The target is an acyl carrier protein from Pseudonocardiaceae. The site is a largely acidic surface that includes Glu22, Glu30, Glu31, Asp33, Asp35 and Glu41, alongside nonpolar Phe16, Ile18, Pro19 and Leu37.

Target sequence: MSTIKDRLAELLHDDFGIPRAELAANGTFEELDVDSLVLVELALKIKKEWGVLLAEGELEPTHTLDDAAALVGARAKGVAV

The starting binder is an antibody Fv: VH: QVQLQESGPGLVAPSQSLSITCTVSGFSLTSYNVNWVRQPPGKGLEWLGMIWRAGSTTYNSALKSRLSISKDNSKSQVFLKMNSLHTDDTARYYCARNDFHRLDYWGQGTTLTVSS VL: DIVLTQSPASLSASVGETVTITCRASGNINKRLAWYQQKQGKSPQLLVYYADKLADGVPSRFSGSGSGTQYSLKINSLQPDDFGSYYCQHKRGGIATFGGGTKLEIK

Binder residues carry H: (heavy) or L: (light), target residues have no prefix, and numbering is sequential along each chain. All structures and binding changes are computed, not measured. Each mutant is built on and compared with the best design so far, the template.

## Mutant 1

Q: H:Asn98 hydrogen-bonds to Asp33, which L:Lys91 only grazes. What do H:Asn98Lys and L:Lys91His do?

A: They are predicted to destabilize the complex. H:Lys98 forms a salt bridge with Asp33, but H:Phe100 loses contact with that residue, and L:His91 remains marginal. The longer lysine may disturb CDR-H3.

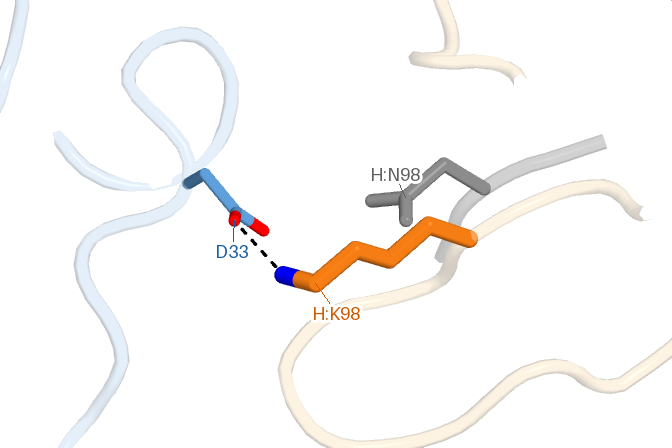
H:Asn98Lys beside target Asp33, with the old side chain gray, the new one orange and target residues blue. In every panel, a dashed line is a polar contact in that particular model; only those that persist from model to model count as bonds in the text.

## Mutant 2

Q: In CDR-H3, H:Asp99 has no steady contact, while H:Phe100 rests against Glu30, Asp33, Val34 and Asp35. How do H:Asp99His and H:Phe100Leu fare?

A: This mutant is predicted to bind better and becomes the template. H:His99 hydrogen-bonds to Glu30, and the backbones of H:Leu100 and H:His101 bond to Asp33. Removing a negative charge near this acidic surface plausibly helps, though neither replacement is tested alone.

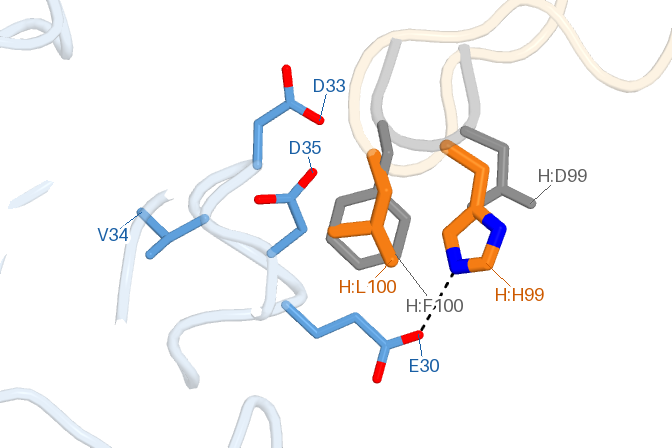
H:Asp99His and H:Phe100Leu with target Glu30, Asp33, Val34 and Asp35.

## Mutant 3

Q: H:Trp52 covers Ile18, Pro19 and Glu22, and L:Arg92 bonds to the Asp15 backbone. What follows from H:Trp52Arg with L:Arg92Ile?

A: Predicted binding diminishes sharply, and the model cannot place the antibody reliably. Arginine is probably a poor substitute for a broad ring over nonpolar residues, although both replacements could contribute.

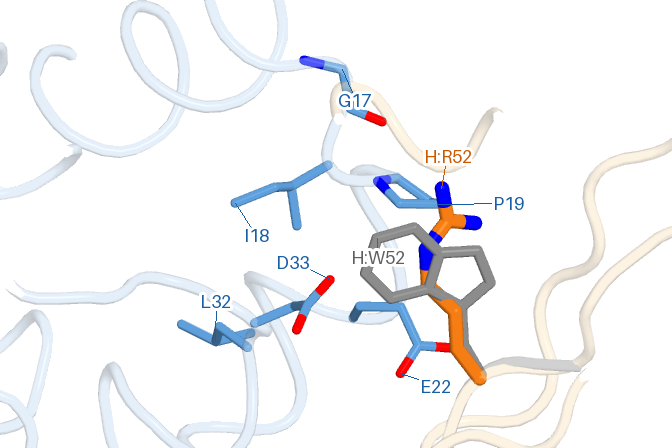
H:Trp52Arg overlaid on the template pose, near target Ile18, Pro19 and Glu22.

## Mutant 4

Q: L:Arg32 forms a salt bridge with Glu41, while L:Tyr50 bonds to Asp35 and touches Leu37. What about L:Arg32Asn and L:Tyr50Phe?

A: Predicted binding is essentially unchanged, so the template stays. L:Asn32 has no steady partner and L:Phe50 merely leans on Asp35, suggesting that the lost polar links contribute little.

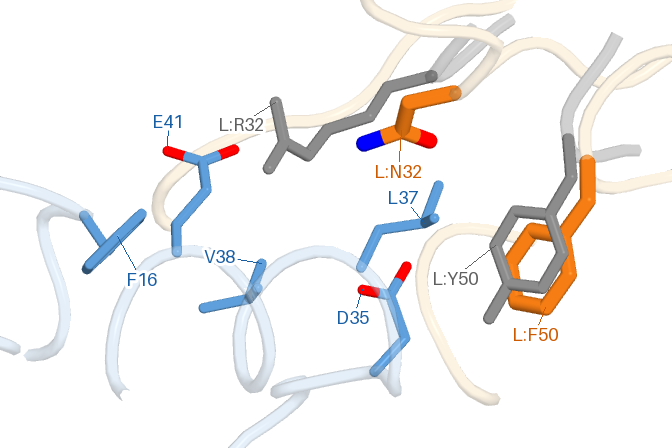
L:Arg32Asn and L:Tyr50Phe with target Asp35, Leu37 and Glu41.

## Mutant 5

Q: H:Trp52 lies over Ile18 and Pro19, and H:Leu100 against Glu30, Asp33 and Asp35. What do H:Trp52Glu and H:Leu100Asn bring?

A: The pair is predicted to destabilize the complex severely, leaving no dependable pose. Both charged substitutes for H:Trp52 accompany a large loss, which points to the missing ring. Glutamate may also repel Glu22.

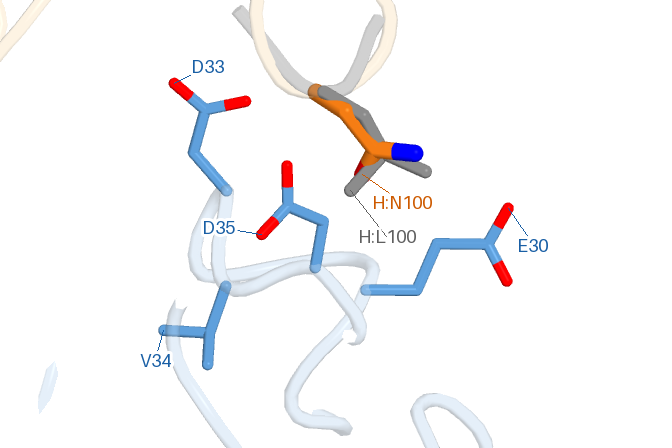
H:Leu100Asn overlaid on the template pose, near target Glu30, Asp33 and Asp35.

## Mutant 6

Q: H:Arg53 touches Glu31 and bonds to its backbone, while L:Arg92 bonds to that of Asp15. How does H:Arg53Lys with L:Arg92Ile compare?

A: The mutant is predicted to bind about as well and is not kept. Both hydrogen bonds go, but H:Lys53 still touches Glu31 and L:Ile92 meets Phe16. Tolerance of L:Ile92 here implicates H:Trp52Arg in mutant 3.

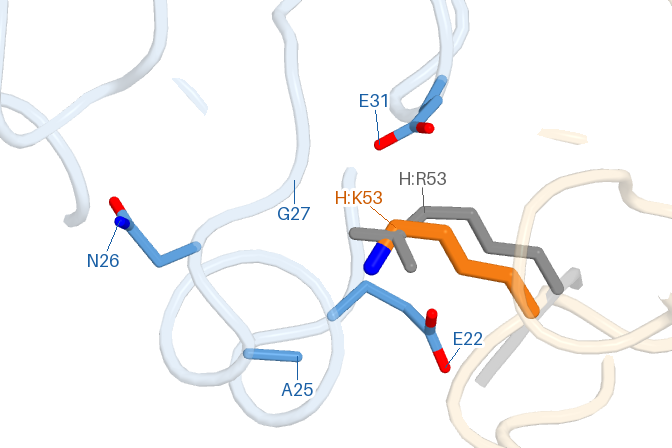
H:Arg53Lys with target Glu22, Ala25 and Glu31.

## Mutant 7

Q: H:Ser56 touches Pro19 and bonds to Glu22 through both backbone and side chain. What does H:Ser56Thr do?

A: It makes no clear difference to predicted binding, and serine stays. Threonine reproduces these contacts, presumably because it keeps a hydroxyl at the same reach.

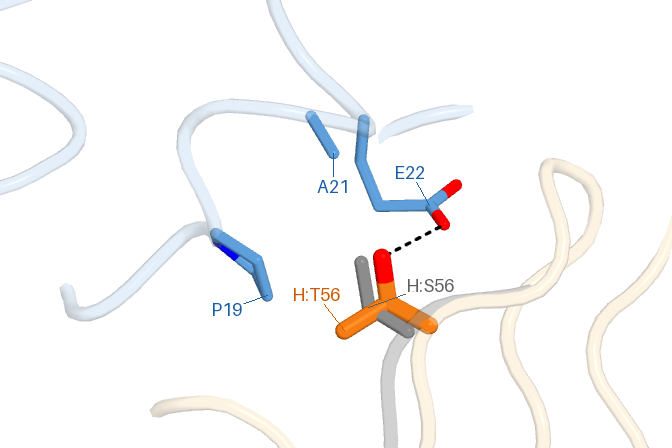
H:Ser56Thr with target Pro19, Ala21 and Glu22.

## Mutant 8

Q: H:Asn33 brushes the target's Asp33, and H:Leu100 contacts Glu30, Asp33 and Asp35. What results from H:Asn33Asp and H:Leu100Ser?

A: The mutant is predicted to bind much worse. H:Asp33 finds no steady partner, H:Ser100 makes only faint contact, and H:Asn98 and H:His101 each lose a bond to Asp33. Repulsion between the new carboxylate and the target's is a likely cause, though lost leucine packing could contribute.

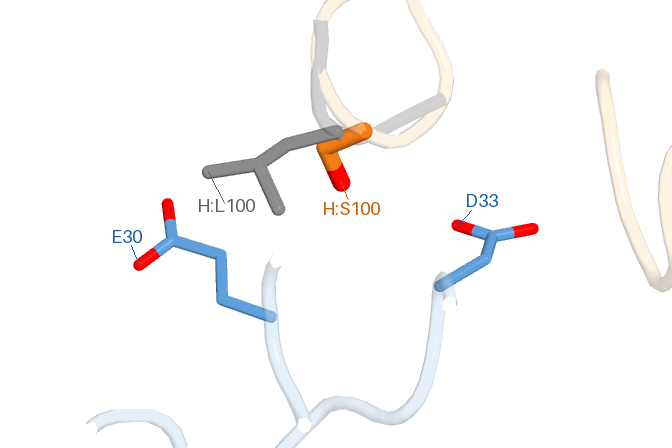
H:Leu100Ser near target Glu30 and Asp33, with the template overlaid.

## Mutant 9

Q: H:Gly55 and H:Ser56 both hydrogen-bond to Glu22. How do H:Gly55Arg and H:Ser56Arg fare beside this acid?

A: They are predicted to diminish binding greatly, and no trustworthy pose emerges. Despite their complementary charge, two long side chains probably disrupt the compact CDR-H2 turn that holds Glu22.

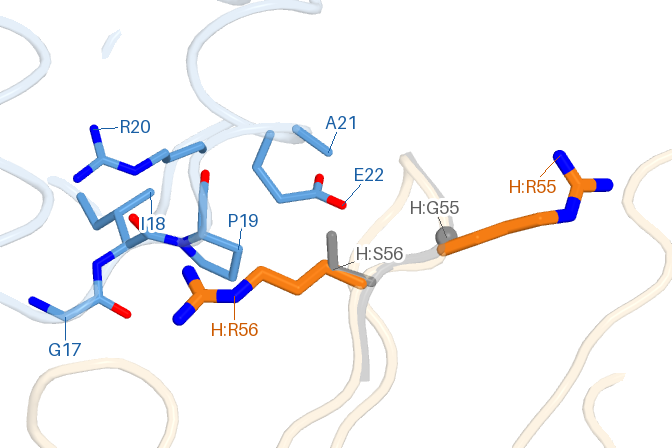
H:Gly55Arg and H:Ser56Arg overlaid on the template pose, near target Pro19 and Glu22.

## Mutant 10

Q: The H:Ser56 hydroxyl bonds to Glu22, and H:Leu100 lies against Glu30, Asp33 and Asp35. What about H:Ser56His with H:Leu100Ile?

A: Together they are predicted to destabilize the complex. H:His56 loses the side-chain bond to Glu22, and H:Ile100 no longer packs against Asp33, though both keep their backbone bonds. Either loss could matter.

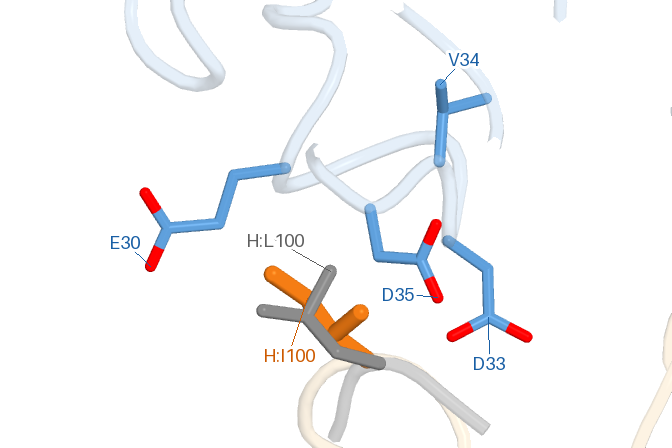
H:Leu100Ile with target Glu30, Asp33, Val34 and Asp35.

## Mutant 11

Q: H:Leu100 and H:His101 both contact Asp33 and Asp35, with histidine bonding to each. What do H:Leu100Ser and H:His101Gln do?

A: Predicted binding holds about level, and the template stays. H:Ser100 hardly reaches the target, while H:Gln101 keeps a bond to the Asp33 backbone and touches Asp35. Leucine thus seems dispensable here, shifting suspicion in mutant 8 toward H:Asn33Asp.

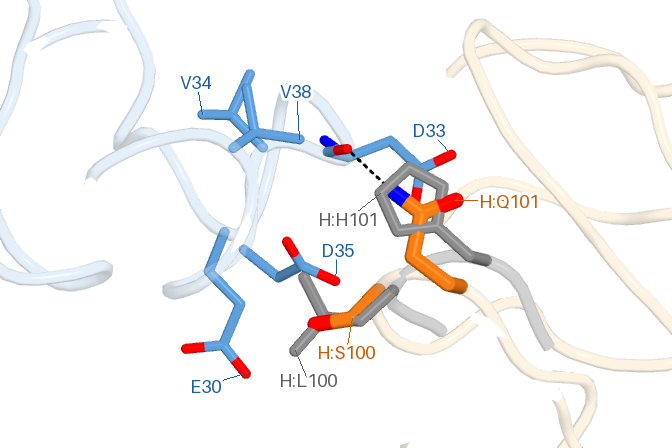
H:Leu100Ser and H:His101Gln with target Glu30, Asp33 and Asp35.

## Mutant 12

Q: H:Arg53 lies against Glu31 and bonds to its backbone. What is the effect of H:Arg53Phe?

A: It is predicted to boost binding and is carried forward. The ring settles against Glu22, Ala25, Gly27, Glu31 and Leu32, while H:Asn33 now bonds to the Glu31 backbone. This patch apparently rewards broad packing more than positive charge.

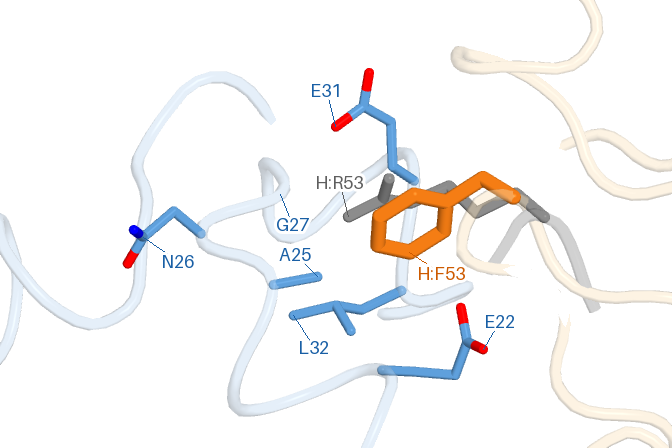
H:Arg53Phe with target Glu22, Ala25, Gly27, Glu31 and Leu32.

## Mutant 13

Q: H:Leu100 touches Glu30 and Asp35 and bonds to Asp33 through its backbone, while L:Gly93 shares a backbone bond with Phe16. How do H:Leu100Arg and L:Gly93Ala fare?

A: This mutant is predicted to bind worse. H:Arg100 gains a salt bridge to Glu30 and reaches Pro61, but both backbone bonds disappear. They may be worth more than the new ion pair.

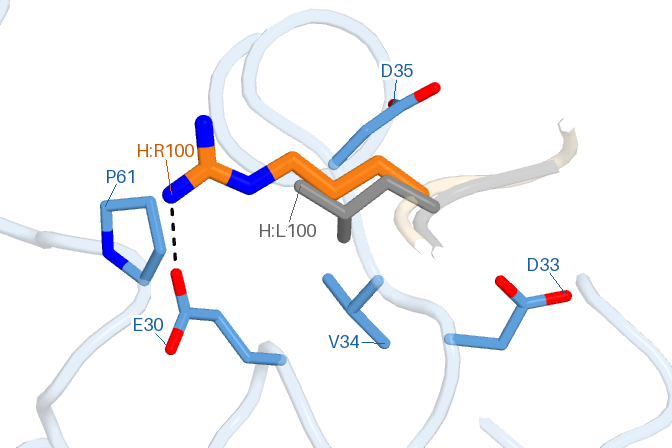
H:Leu100Arg with target Glu30, Asp33, Asp35 and Pro61.

## Mutant 14

Q: L:Arg92 bonds to the Asp15 backbone and rests on Phe16. What does L:Arg92Leu do alone?

A: Predicted binding hardly moves, so arginine remains. Leucine keeps the Phe16 contact without the bond, as isoleucine does, suggesting that a nonpolar side chain suffices.

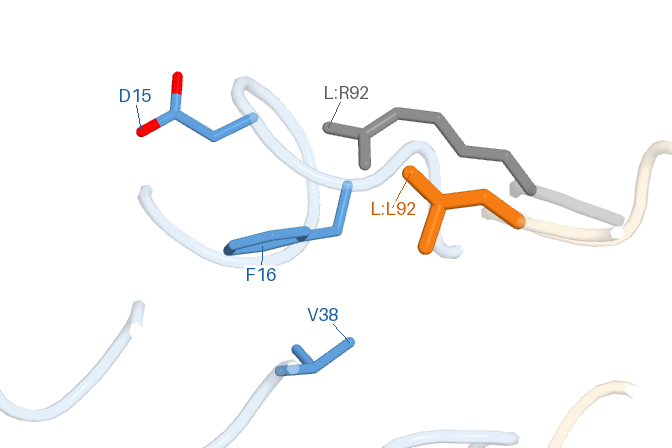
L:Arg92Leu with target Asp15, Phe16 and Val38.

## Mutant 15

Q: H:Ser31 grazes Glu31, and the H:Gly55 backbone bonds to Glu22. What follows from H:Ser31Arg and H:Gly55Tyr?

A: The replacements are predicted to diminish binding. H:Arg31 forms a salt bridge with Glu31, but H:Tyr55 loses the bond to Glu22. As in mutant 9, the turn may need glycine's small size or flexibility.

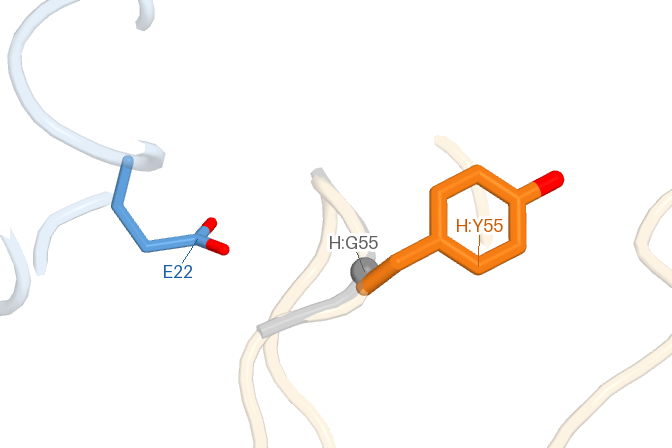
H:Gly55Tyr beside target Glu22.

## Mutant 16

Q: H:His101 bonds to Asp33 and Asp35, while L:Arg32 touches Leu37 and pairs with Glu41. What do H:His101Asn and L:Arg32Gly bring?

A: They are predicted to stabilize the complex, giving a new template. H:Asn101 preserves the hydrogen bonds, and L:Gly32 only skims Leu37. Salt bridges appear from L:Lys91 to Asp33 and from L:Arg92 to Glu41. The smaller residues may let their neighbors settle into place, but the credit cannot be divided.

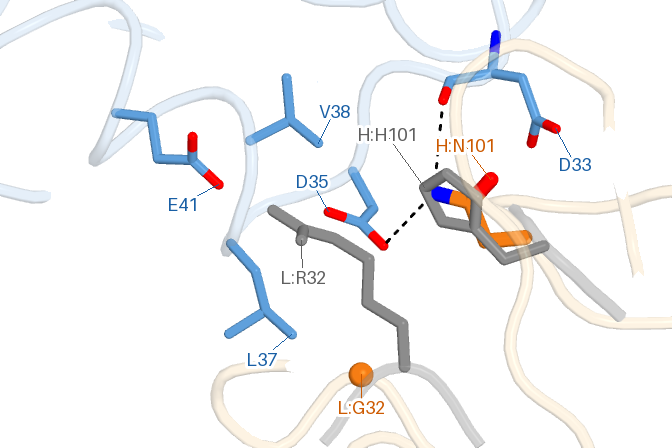
H:His101Asn and L:Arg32Gly with target Asp33, Asp35, Leu37 and Glu41.

## Mutant 17

Q: H:Phe53 fills the patch around Ala25 and Leu32, and H:Ser56 bonds to Glu22. What about H:Phe53Val with H:Ser56Arg?

A: The mutant is predicted to bind far worse, and its pose changes. H:Val53 touches only Pro19, and H:Arg56 has no lasting contact. Losing both the ring and the Glu22 bonds probably unseats CDR-H2.

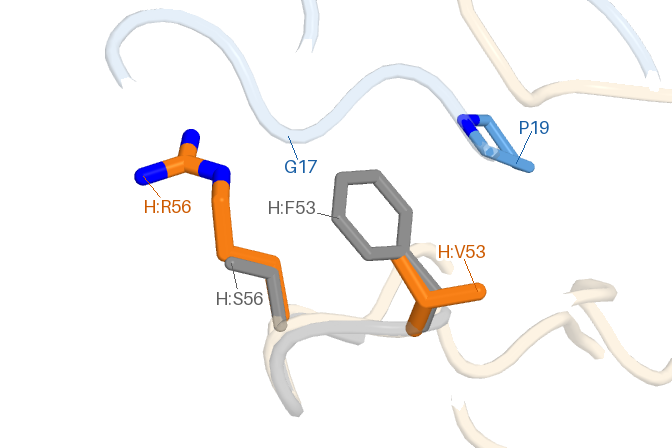
H:Phe53Val and H:Ser56Arg near target Gly17 and Pro19, with the template overlaid.

## Mutant 18

Q: H:Asn101 bonds to Asp33 and Asp35, while L:Asn30 brushes Leu37. How do H:Asn101Pro and L:Asn30Thr fare?

A: They are predicted to destabilize the complex. H:Pro101 merely touches Asp35, H:His99 releases Glu30, and H:Leu100 loses its bond to Asp33. With L:Thr30 still peripheral, proline is the likelier cause, since it lacks a backbone NH and constrains the loop.

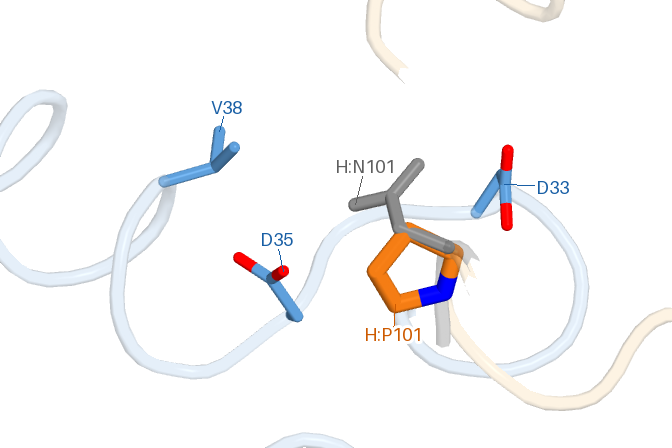
H:Asn101Pro with target Asp33, Asp35 and Val38.

## What the target wants

The best design is mutant 16, which is predicted to bind far better than the start and has a confidently modelled interface. It carries H:Arg53Phe, H:Asp99His, H:Phe100Leu, H:His101Asn and L:Arg32Gly.

Final sequence: VH: QVQLQESGPGLVAPSQSLSITCTVSGFSLTSYNVNWVRQPPGKGLEWLGMIWFAGSTTYNSALKSRLSISKDNSKSQVFLKMNSLHTDDTARYYCARNHLNRLDYWGQGTTLTVSS VL: DIVLTQSPASLSASVGETVTITCRASGNINKGLAWYQQKQGKSPQLLVYYADKLADGVPSRFSGSGSGTQYSLKINSLQPDDFGSYYCQHKRGGIATFGGGTKLEIK

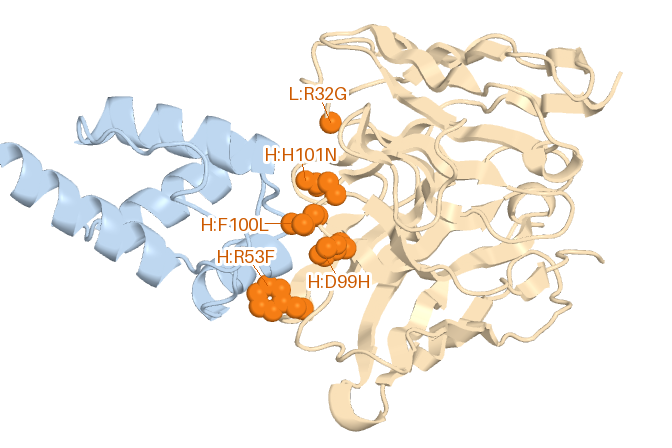
The whole final complex, with the target pale blue, the binder pale orange and side chains that differ from the start as orange spheres.

The predictions favor two heavy-chain anchors. In CDR-H2, they favor aromatic rings at H:52 and H:53, covering Ile18, Pro19, Ala25 and Leu32, with glycine at H:55 and serine or threonine at H:56 holding Glu22. In CDR-H3, they favor neutral hydrogen-bond donors facing Glu30, Asp33 and Asp35: H:Asn98, H:His99 and H:Asn101, with leucine suitable but not essential at H:100. The light chain appears more forgiving at L:32 and L:92, though the L:Gly93 backbone bond seems worth keeping.

The predictions disfavor replacing H:Trp52 with a charged residue, crowding H:55 or H:56, and placing an acid at H:33 or proline at H:101, although these lessons come from paired replacements. Acidic as the target is, adding lysine or arginine to the heavy chain never improves predicted binding here, even when a salt bridge forms.